# A nanobody against a winged helix-turn-helix regulator

The target, a winged helix-turn-helix transcriptional regulator from *Weissella koreensis*: MMLNDIGGKIKAASLLTDREFTRRVENKKLSATQLRFLKFIVLNRDNNLTTKQIERASLQGHATVSGVLRRLIRDGYTIESVNIHDRREKFIEPTEKGIQLVVANDKYLEIIDTMMLKDVSEDELDLLNRILDKIVTNLSSQI

The starting nanobody: QVQLQESGGGLVQPGGSLRLSCAASGTTRSFSANGWYRQAPGKERELVASIFFPELGLYAESVEGRFTISRDNVKNTLYLQMNSLKPEDTAMYYCRDQERDSWGQGTQVTVSS

Backbone model:
């Protein structure tokens, strides 16, 4: 069906991006998704980030997010602590090991962006961003 | 060093909308600003929204559902769409590049009837 072509192209671009990142990552123990979550935690380490906030921040399903966070804790990249004023709330912070992993792999995001955007003009990229934002907005109304 | 300039603040009635912009300059490889913060008089600066990828947008509980953070990597500009504004949203709003720990000068948002 002609309408499915756009969805298929988005899916293919996402899969190929993740594959290129995984091929280049110096630590092969985390997937691209897990490393993106770790970087998000590192970027927000000053903001009293909670596990509940990460679940709400993510477009991924609850089970996926829970599995990512469990893996990051288990492998020593993040730690949880209980809020002493509300024990149902859990803060999450990166460890030094987690920070170092993000720093070691930041360069690959820029390399992949360069590869992806070869022969893409600034005007084309601007239009693409606007279209993708509209698509995400349209689909997010059905969360 | 990254330079950040906010714009789009102003005076608006309760229930109104504003769109804040944060233009980044000073040479960056792909993306600079990724967070919006605010500071009301007599209060500490607080996170409003932070974004890394489209699938990971963090919002303060007080603005969730009303505010939307987004970015345009071509224009190197971070946006904050603010809808259903309340008097409690009155503050100086700042954008931040969290990786480089750089701040803009701020833009005032005032919600008053």
């Amino acid at each position: 069906m002609m309408l499915n072509d756009i969805g298929g192209k988005i899916k293919a671009a996402s899969l190929l991006t993740d594959r290129e990142f995984t091929r280049r990552v110096e630590n092969k123990k985390l997937s691209a998704t897990q490393l993106r979550f770790l970087k998000f935690i590192v970027l927000n380490r000053d903001n009293n980030l909670t596990t509940k906030q990460i679940e709400r921040a993510s477009l991924q399903g609850h089970a996926t997010v829970s599995g990512v966070l469990r893996r990051l804790i288990r492998d020593g990249y993040t730690i949880e602590s209980v809020n002493i004023h509300d024990r149902r709330e859990k803060f999450i912070e990166p460890t030094e090991k987690g920070i170092q992993l993000v720093v070691a792999n930041d360069k690959y995001l820029e390399i992949i962006d360069t590869m992806m955007l070869k022969d893409v003009s600034e005007d084309e990229l601007d239009l693409l961003n606007r279209i993708l934002d509209k698509i995400v907005t349209n689909l997010s109304s059905q969360i | 060093q990254v330079q950040l300039q906010e714009s789009g603040g102003g005076l608006v009635q309760p229930g109104g909308s504003l769109r804040l912009s944060c233009a980044a300059s000073g040479t960056t490889r792909s993306f600079s600003a990724n967070g919006w913060y605010r500071q009301a008089p007599g209060k500490e600066r607080e996170l409003v929204a932070s974004i890394f990828f489209p699938e990971l947008g963090l919002y303060a509980e007080s603005v969730e559902g009303r505010f939307t953070i987004s970015r345009d990597n071509v224009k190197n500009t971070l946006y904050l769409q603010m809808n259903s504004l309340k008097p409690e949203d009155t503050a100086m709003y700042y954008c931040r590049d969290q990786e480089r720990d750089s701040w803009g000068q701020g833009t005032q948002v005032t919600v008053s009837s």

The site centres on the target's helical residues from Arg36 to Asn44 and reaches the loop at Ser58 and Leu59. The nanobody meets it with CDR2, CDR3 and some framework. Numbering is sequential along each chain, not by an antibody scheme.

All structures and binding changes here are computed, not measured in the lab. Each variant is built on the best design so far, the template, and compared with it. Mutations are always in the binder.

## The CDR2 surface

Q: Binder Phe53 rests on target Arg36, and binder Leu58 on target Phe40, Leu49 and Gln53. How does F53L+L58N compare with the template?

A: It is predicted to underperform and is dropped. In a different pose, Leu53 meets target Leu59, while Asn58 keeps only target Gln53, now with a hydrogen bond. A polar amide may suit this largely greasy patch poorly.

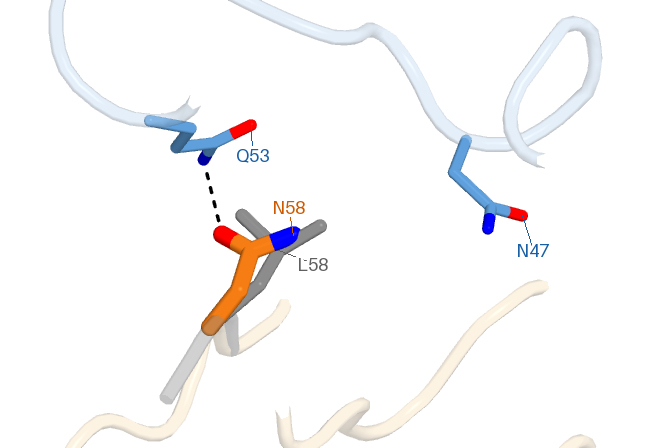
L58N near target Asn47 and Gln53, with the old side chain gray, the new one orange and target residues blue. Only one of the repeated predictions is pictured each time, with dashes for its possible hydrogen bonds; a bond that most other predictions lack is treated as absent in the text.

Q: Binder Glu55 forms a salt bridge with target Arg36 and a backbone hydrogen bond with target Leu59. Binder Arg96 pairs with target Asp46, and binder Gln98 bonds to the target's Leu43 backbone. Would E55I+R96H+Q98L raise or lower predicted binding?

A: Most likely neither, so the template stays. The pose shifts, Ile55 and His96 find no lasting partners, and Leu98 lies against target Leu43 and Asn44. Both salt bridges seem dispensable, or new packing offsets them.

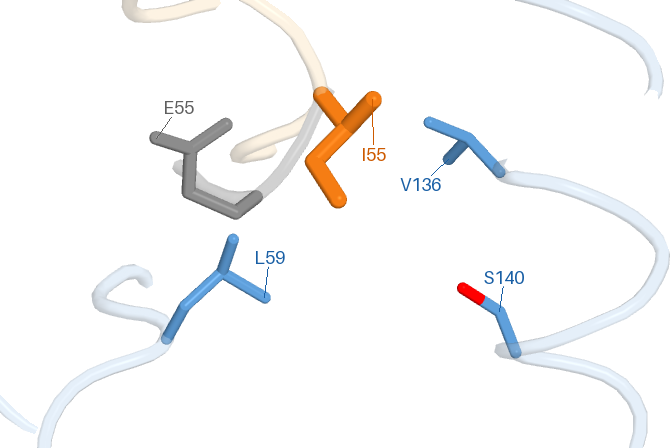
E55I with target Leu59, Val136 and Ser140.

Q: Binder Arg29 in CDR1 has no stable contact, while binder Leu56 lies against target Phe37, Phe40 and Ser58. Would modelled binding suffer with R29N+L56V?

A: Yes, by prediction, and the variant is discarded. Asn29 also finds no partner, Val56 reaches only target Ala57, and neighbouring backbone bonds to target Ala57 and Leu59 disappear. Valine is plausibly too short to reach the aromatic rings.

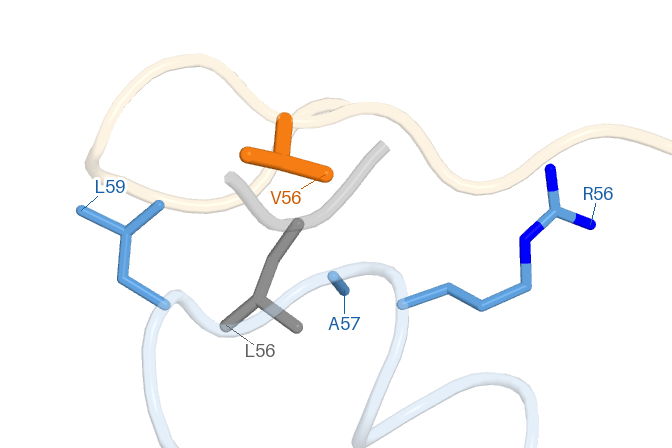
L56V with target Arg56, Ala57 and Leu59.

Q: Binder Asn34 grazes target Leu43, binder Glu55 holds target Arg36 and Leu59, and binder Leu58 covers target Phe40, Leu49 and Gln53. Is N34M+E55V+L58S expected to bind more or less avidly?

A: Less avidly in the model, so it is dropped. No reliable pose emerges, leaving no contacts to interpret. A polar replacement for Leu58 is again a suspect, though untested alone.

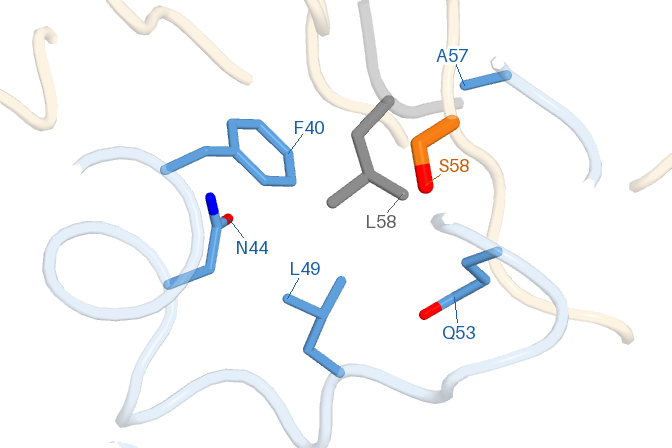
L58S with target Phe40, Leu49 and Gln53.

## CDR1 and the central helix

Q: Binder Arg29 has no regular partner on the target. R29I: keep or toss?

A: Keep; predicted binding improves, and this becomes the template. Ile29 makes no stable contact either, but binder Phe31 now packs against target Glu110 and Asp113 and forms a backbone hydrogen bond to target Lys39. Isoleucine probably acts indirectly by shaping CDR1.

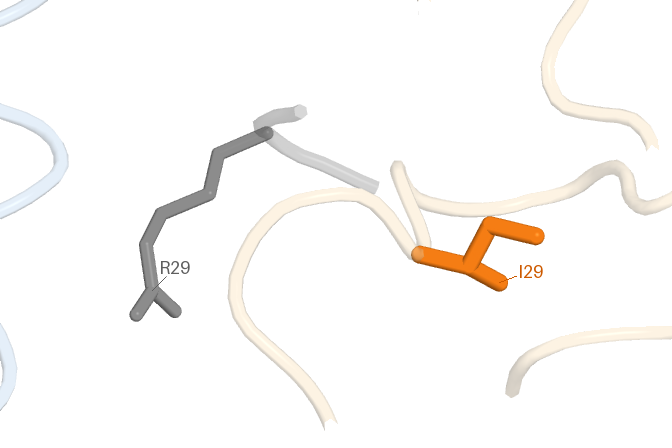
R29I, with no target residue close enough to draw.

Q: Binder Ala33 touches target Leu43, and binder Phe52 lies on target Arg36, Lys39 and Phe40. In what direction, if any, would A33V+F52Y move predicted binding?

A: Upward, as computed, and both mutations join the template. Val33 reaches target Phe40 as well as Leu43, as binder Ser50 also comes against that ring. Tyr52 keeps the same partners, and binder Arg96 loses its salt bridge. Fuller hydrophobic packing may explain the gain, though neither mutation is isolated.

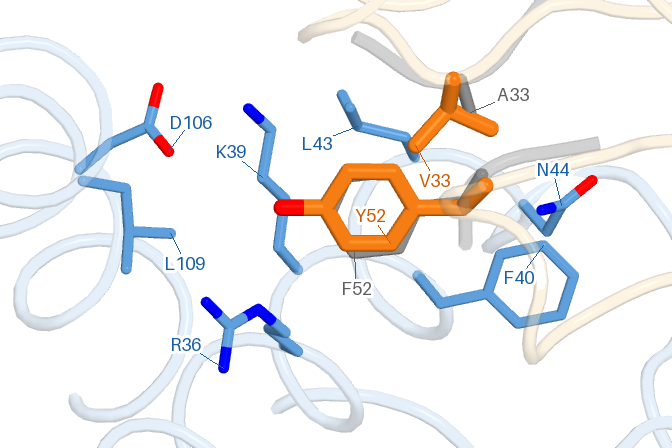
A33V+F52Y with target Arg36, Lys39, Phe40 and Leu43.

## CDR3 and the CDR2 loop

Q: Binder Gln98 hydrogen-bonds to target Asn44 and the Leu43 backbone. How does Q98V affect the design?

A: It is expected to fall short of the template and is set aside. Val98 merely packs on target Leu43. The pose shifts, and binder Phe31 loses target Lys39 and Asp113. Since leucine was tolerated here in an earlier combination, valine's short, branched shape may matter more than the missing bonds.

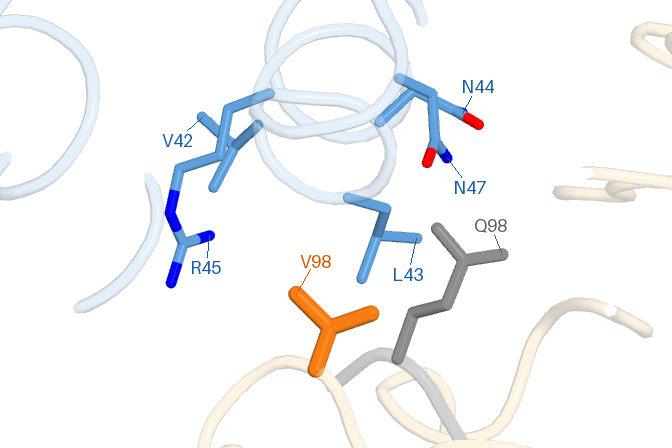
Q98V with target Leu43 and Asn44.

Q: In this template, binder Glu55 leans on target Leu59 and bonds to its backbone. Would E55Y raise or lower computed binding?

A: Predicted binding barely moves, so Glu55 stays. Tyr55 gives up target Leu59 and lies against target Arg36, apparently an even trade.

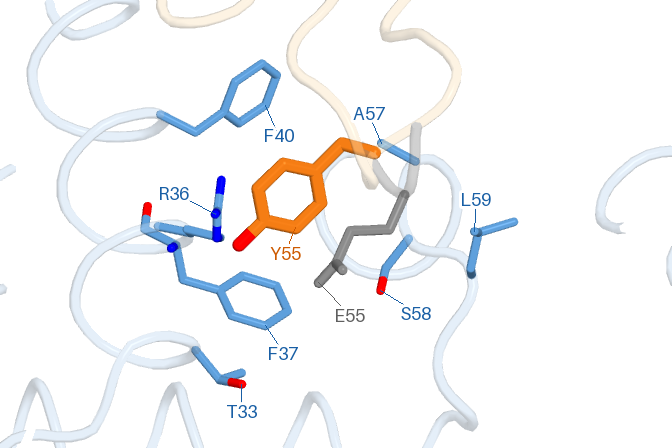
E55Y with target Arg36 and Leu59.

Q: Binder Leu56 contacts target Phe37, Phe40, Ala57 and Ser58, and binder Gly57 bonds to the Ala57 backbone. Binder Glu99 pairs with target Lys39, near target Leu43 and the like-charged Asp106. Would modelled binding suffer with L56F+G57K+E99D?

A: No, it is predicted to improve, and all three carry forward. Phe56 keeps leucine's partners and adds target Arg36, while Lys57 and Asp99 preserve their predecessors' contacts. Binder Phe31 also gains target Leu109, and binder Val33 gains target Lys39. A larger ring among the target's phenylalanines is a plausible cause, but credit cannot be divided.

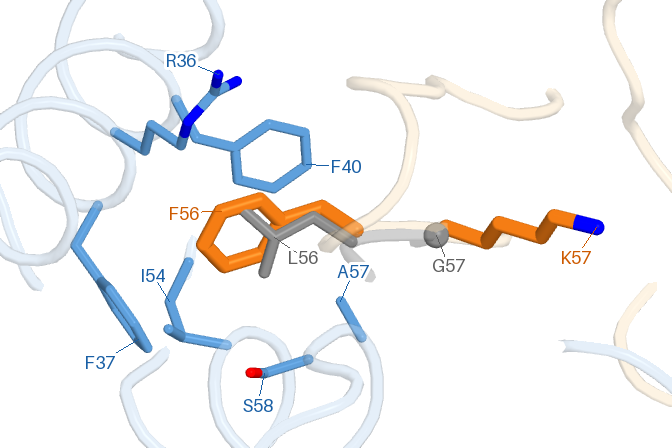
L56F+G57K with target Arg36, Phe37, Phe40 and Ala57.

## Around target Lys39 and Phe40

Q: Binder Val33 sits against target Lys39, Phe40 and Leu43, and binder Lys57 bonds to the target's Ala57 backbone. Is V33S+K57L expected to be more or less avid?

A: Less avid, by prediction, and it is dropped. Leu57 keeps the backbone bond, but Ser33 only brushes target Leu43. Binder Phe31 loses target Lys39 and Glu110, and binder Ser50 its bond to target Asn44. Serine probably leaves this nonpolar spot underfilled.

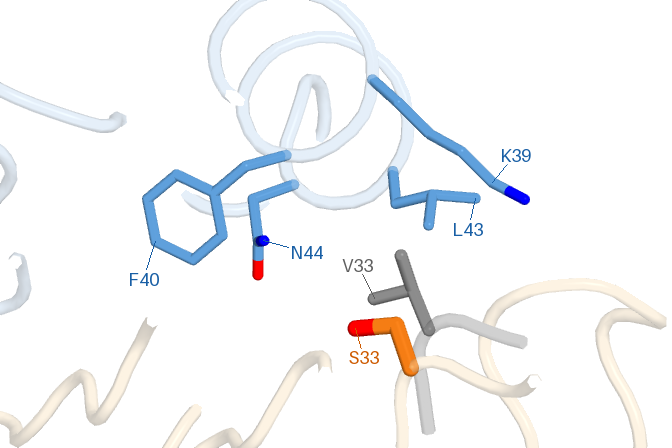
V33S with target Lys39, Phe40 and Leu43.

Q: Binder Phe31 covers target Leu109, Glu110 and Asp113, with its backbone bonded to target Lys39. Binder Tyr52 rests on target Arg36, Lys39 and Phe40. F31W+Y52F: keep or toss?

A: Either; computed binding is about the same, and the template stands. Both rings keep their partners, and Trp31 adds a hydrogen bond to target Asp113. Packing seems to count for more than polar extras here.

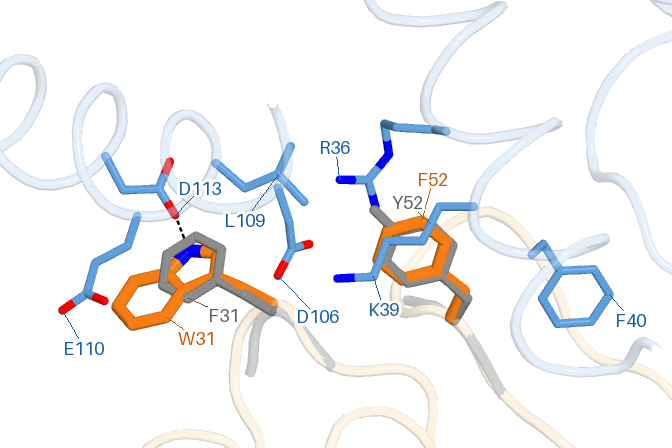
F31W+Y52F with target Arg36, Phe40, Leu109 and Asp113.

Q: Binder Tyr52 spans target Arg36, Lys39 and Phe40, while binder Gln98 bonds to target Leu43 and Asn44. Which way would Y52L+Q98L move predicted binding?

A: It is expected to stay put, so neither is adopted. Leu52 retains target Arg36 and Phe40, and Leu98 packs on both of glutamine's partners. Nonpolar contact apparently suffices at both positions.

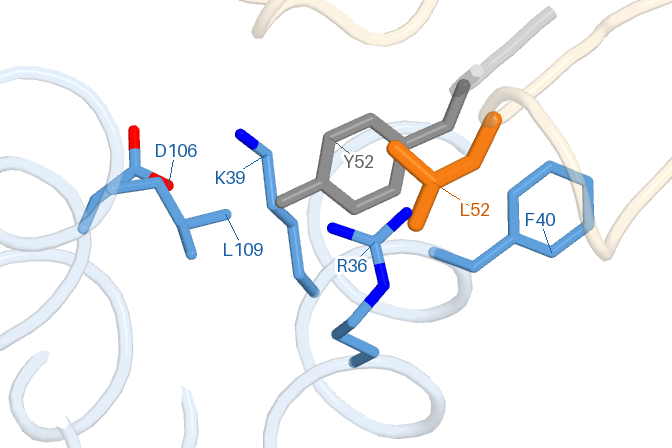
Y52L with target Arg36, Lys39 and Phe40.

## CDR1 and its neighbouring loops

Q: Binder Ile29 has no stable contact, binder Glu55 holds target Arg36 and Leu59, and binder Gln98 bonds to target Leu43 and Asn44. How does I29S+E55Y+Q98L compare?

A: It is predicted to do far worse and is discarded. Ser29 finds no partner, Tyr55 still engages target Arg36 and Leu59, and Leu98 touches target Leu43. Binder Phe31, however, loses target Lys39 and Glu110. With E55Y and Q98L tolerated earlier, I29S is the likeliest cause, perhaps by unsettling CDR1.

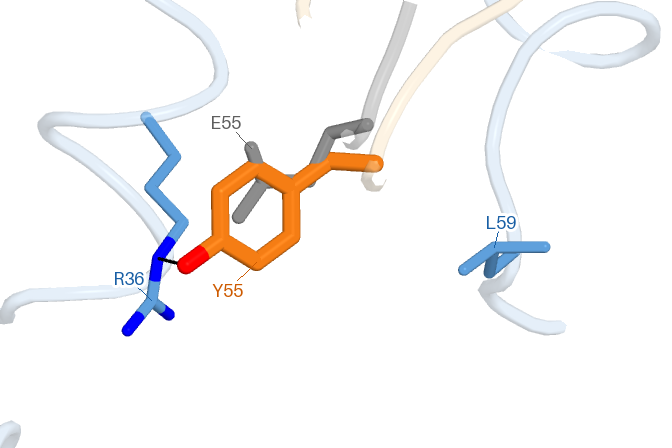
E55Y with target Arg36 and Leu59.

Q: Binder Phe31 links target Lys39 with Leu109, Glu110 and Asp113. Would F31S raise or lower predicted binding?

A: Lower it sharply, the model predicts, so Phe31 stays. Ser31 holds no stable contact, binder Val33 loses target Lys39, and binder Asp99 loses target Leu43. The ring appears to anchor this side of the interface.

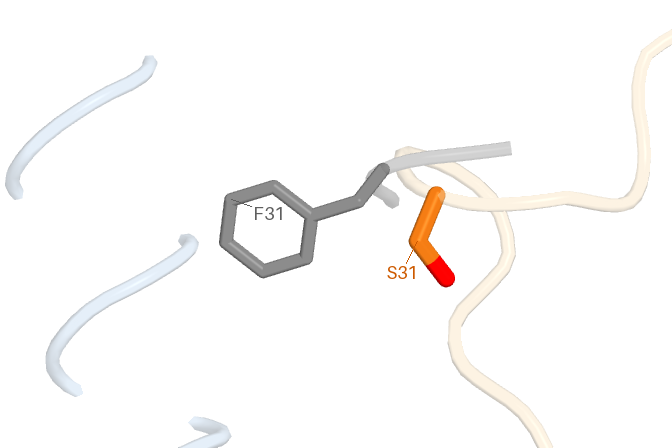
F31S, with no target residue close enough to draw.

Q: Binder Val33 packs on target Lys39, Phe40 and Leu43, binder Phe53 skims target Arg36 and Asp133, and binder Glu55 holds target Arg36 and Leu59. Would computed binding suffer with V33E+F53W+E55Q?

A: Yes, the predicted loss is large, and the template remains. Glu33 stays against target Phe40 and Leu43 and bonds to Asn44, Trp53 meets target Asp133, and Gln55 keeps only the backbone bond. Binder Phe31 and Ser50 lose their hydrogen bonds. Burying a charge at position 33 is a likely cost, though not isolated.

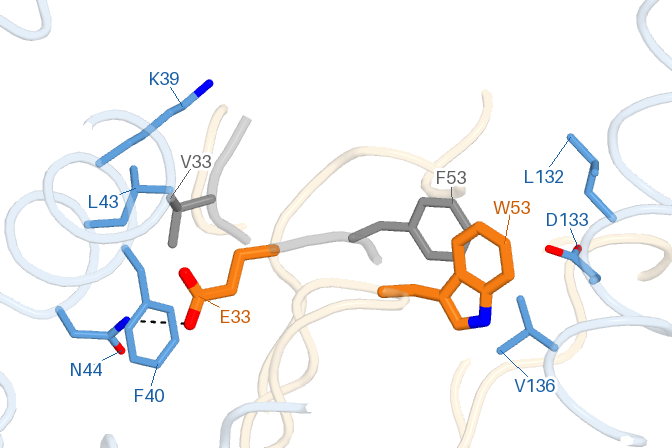
V33E+F53W with target Phe40, Leu43, Asn44 and Asp133.

## What the target wants

The best design carries R29I+A33V+F52Y+L56F+G57K+E99D, has a confidently modelled interface, and is predicted to bind far better than the start.

Its sequence: QVQLQESGGGLVQPGGSLRLSCAASGTTISFSVNGWYRQAPGKERELVASIYFPEFKLYAESVEGRFTISRDNVKNTLYLQMNSLKPEDTAMYYCRDQDRDSWGQGTQVTVSS

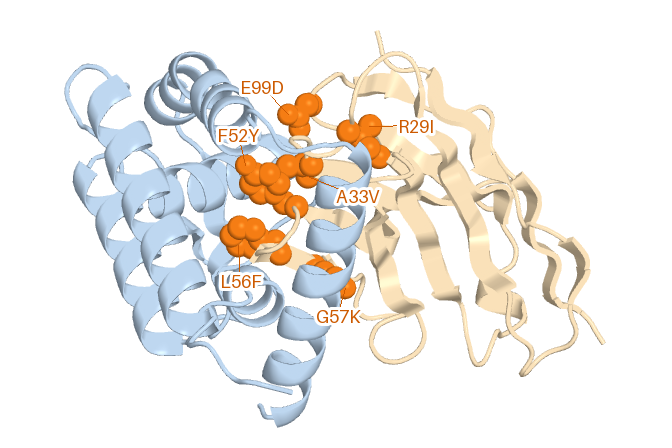
The whole complex, with the target pale blue, the binder pale orange and side chains that differ from the start as orange spheres.

The predictions favor nonpolar cover around target Phe40: valine at binder position 33, an aromatic or leucine at 52, phenylalanine at 56 and leucine at 58. They also favor an aromatic at 31 against target Leu109, Glu110 and Asp113, apparently supported by isoleucine at 29.

The best design also keeps binder Ser50 bonded to target Asn44, binder Asp99 paired with target Lys39, and backbone bonds to target Ala57 and Leu59. Position 55 tolerates glutamate or tyrosine, and 98 glutamine or leucine.

The clearest things to avoid are serine at 31 and valine at 98. On evidence from combined mutations, the predictions also disfavor small polar residues at 29, 33 and 58, a charge at 33 and a shorter side chain at 56.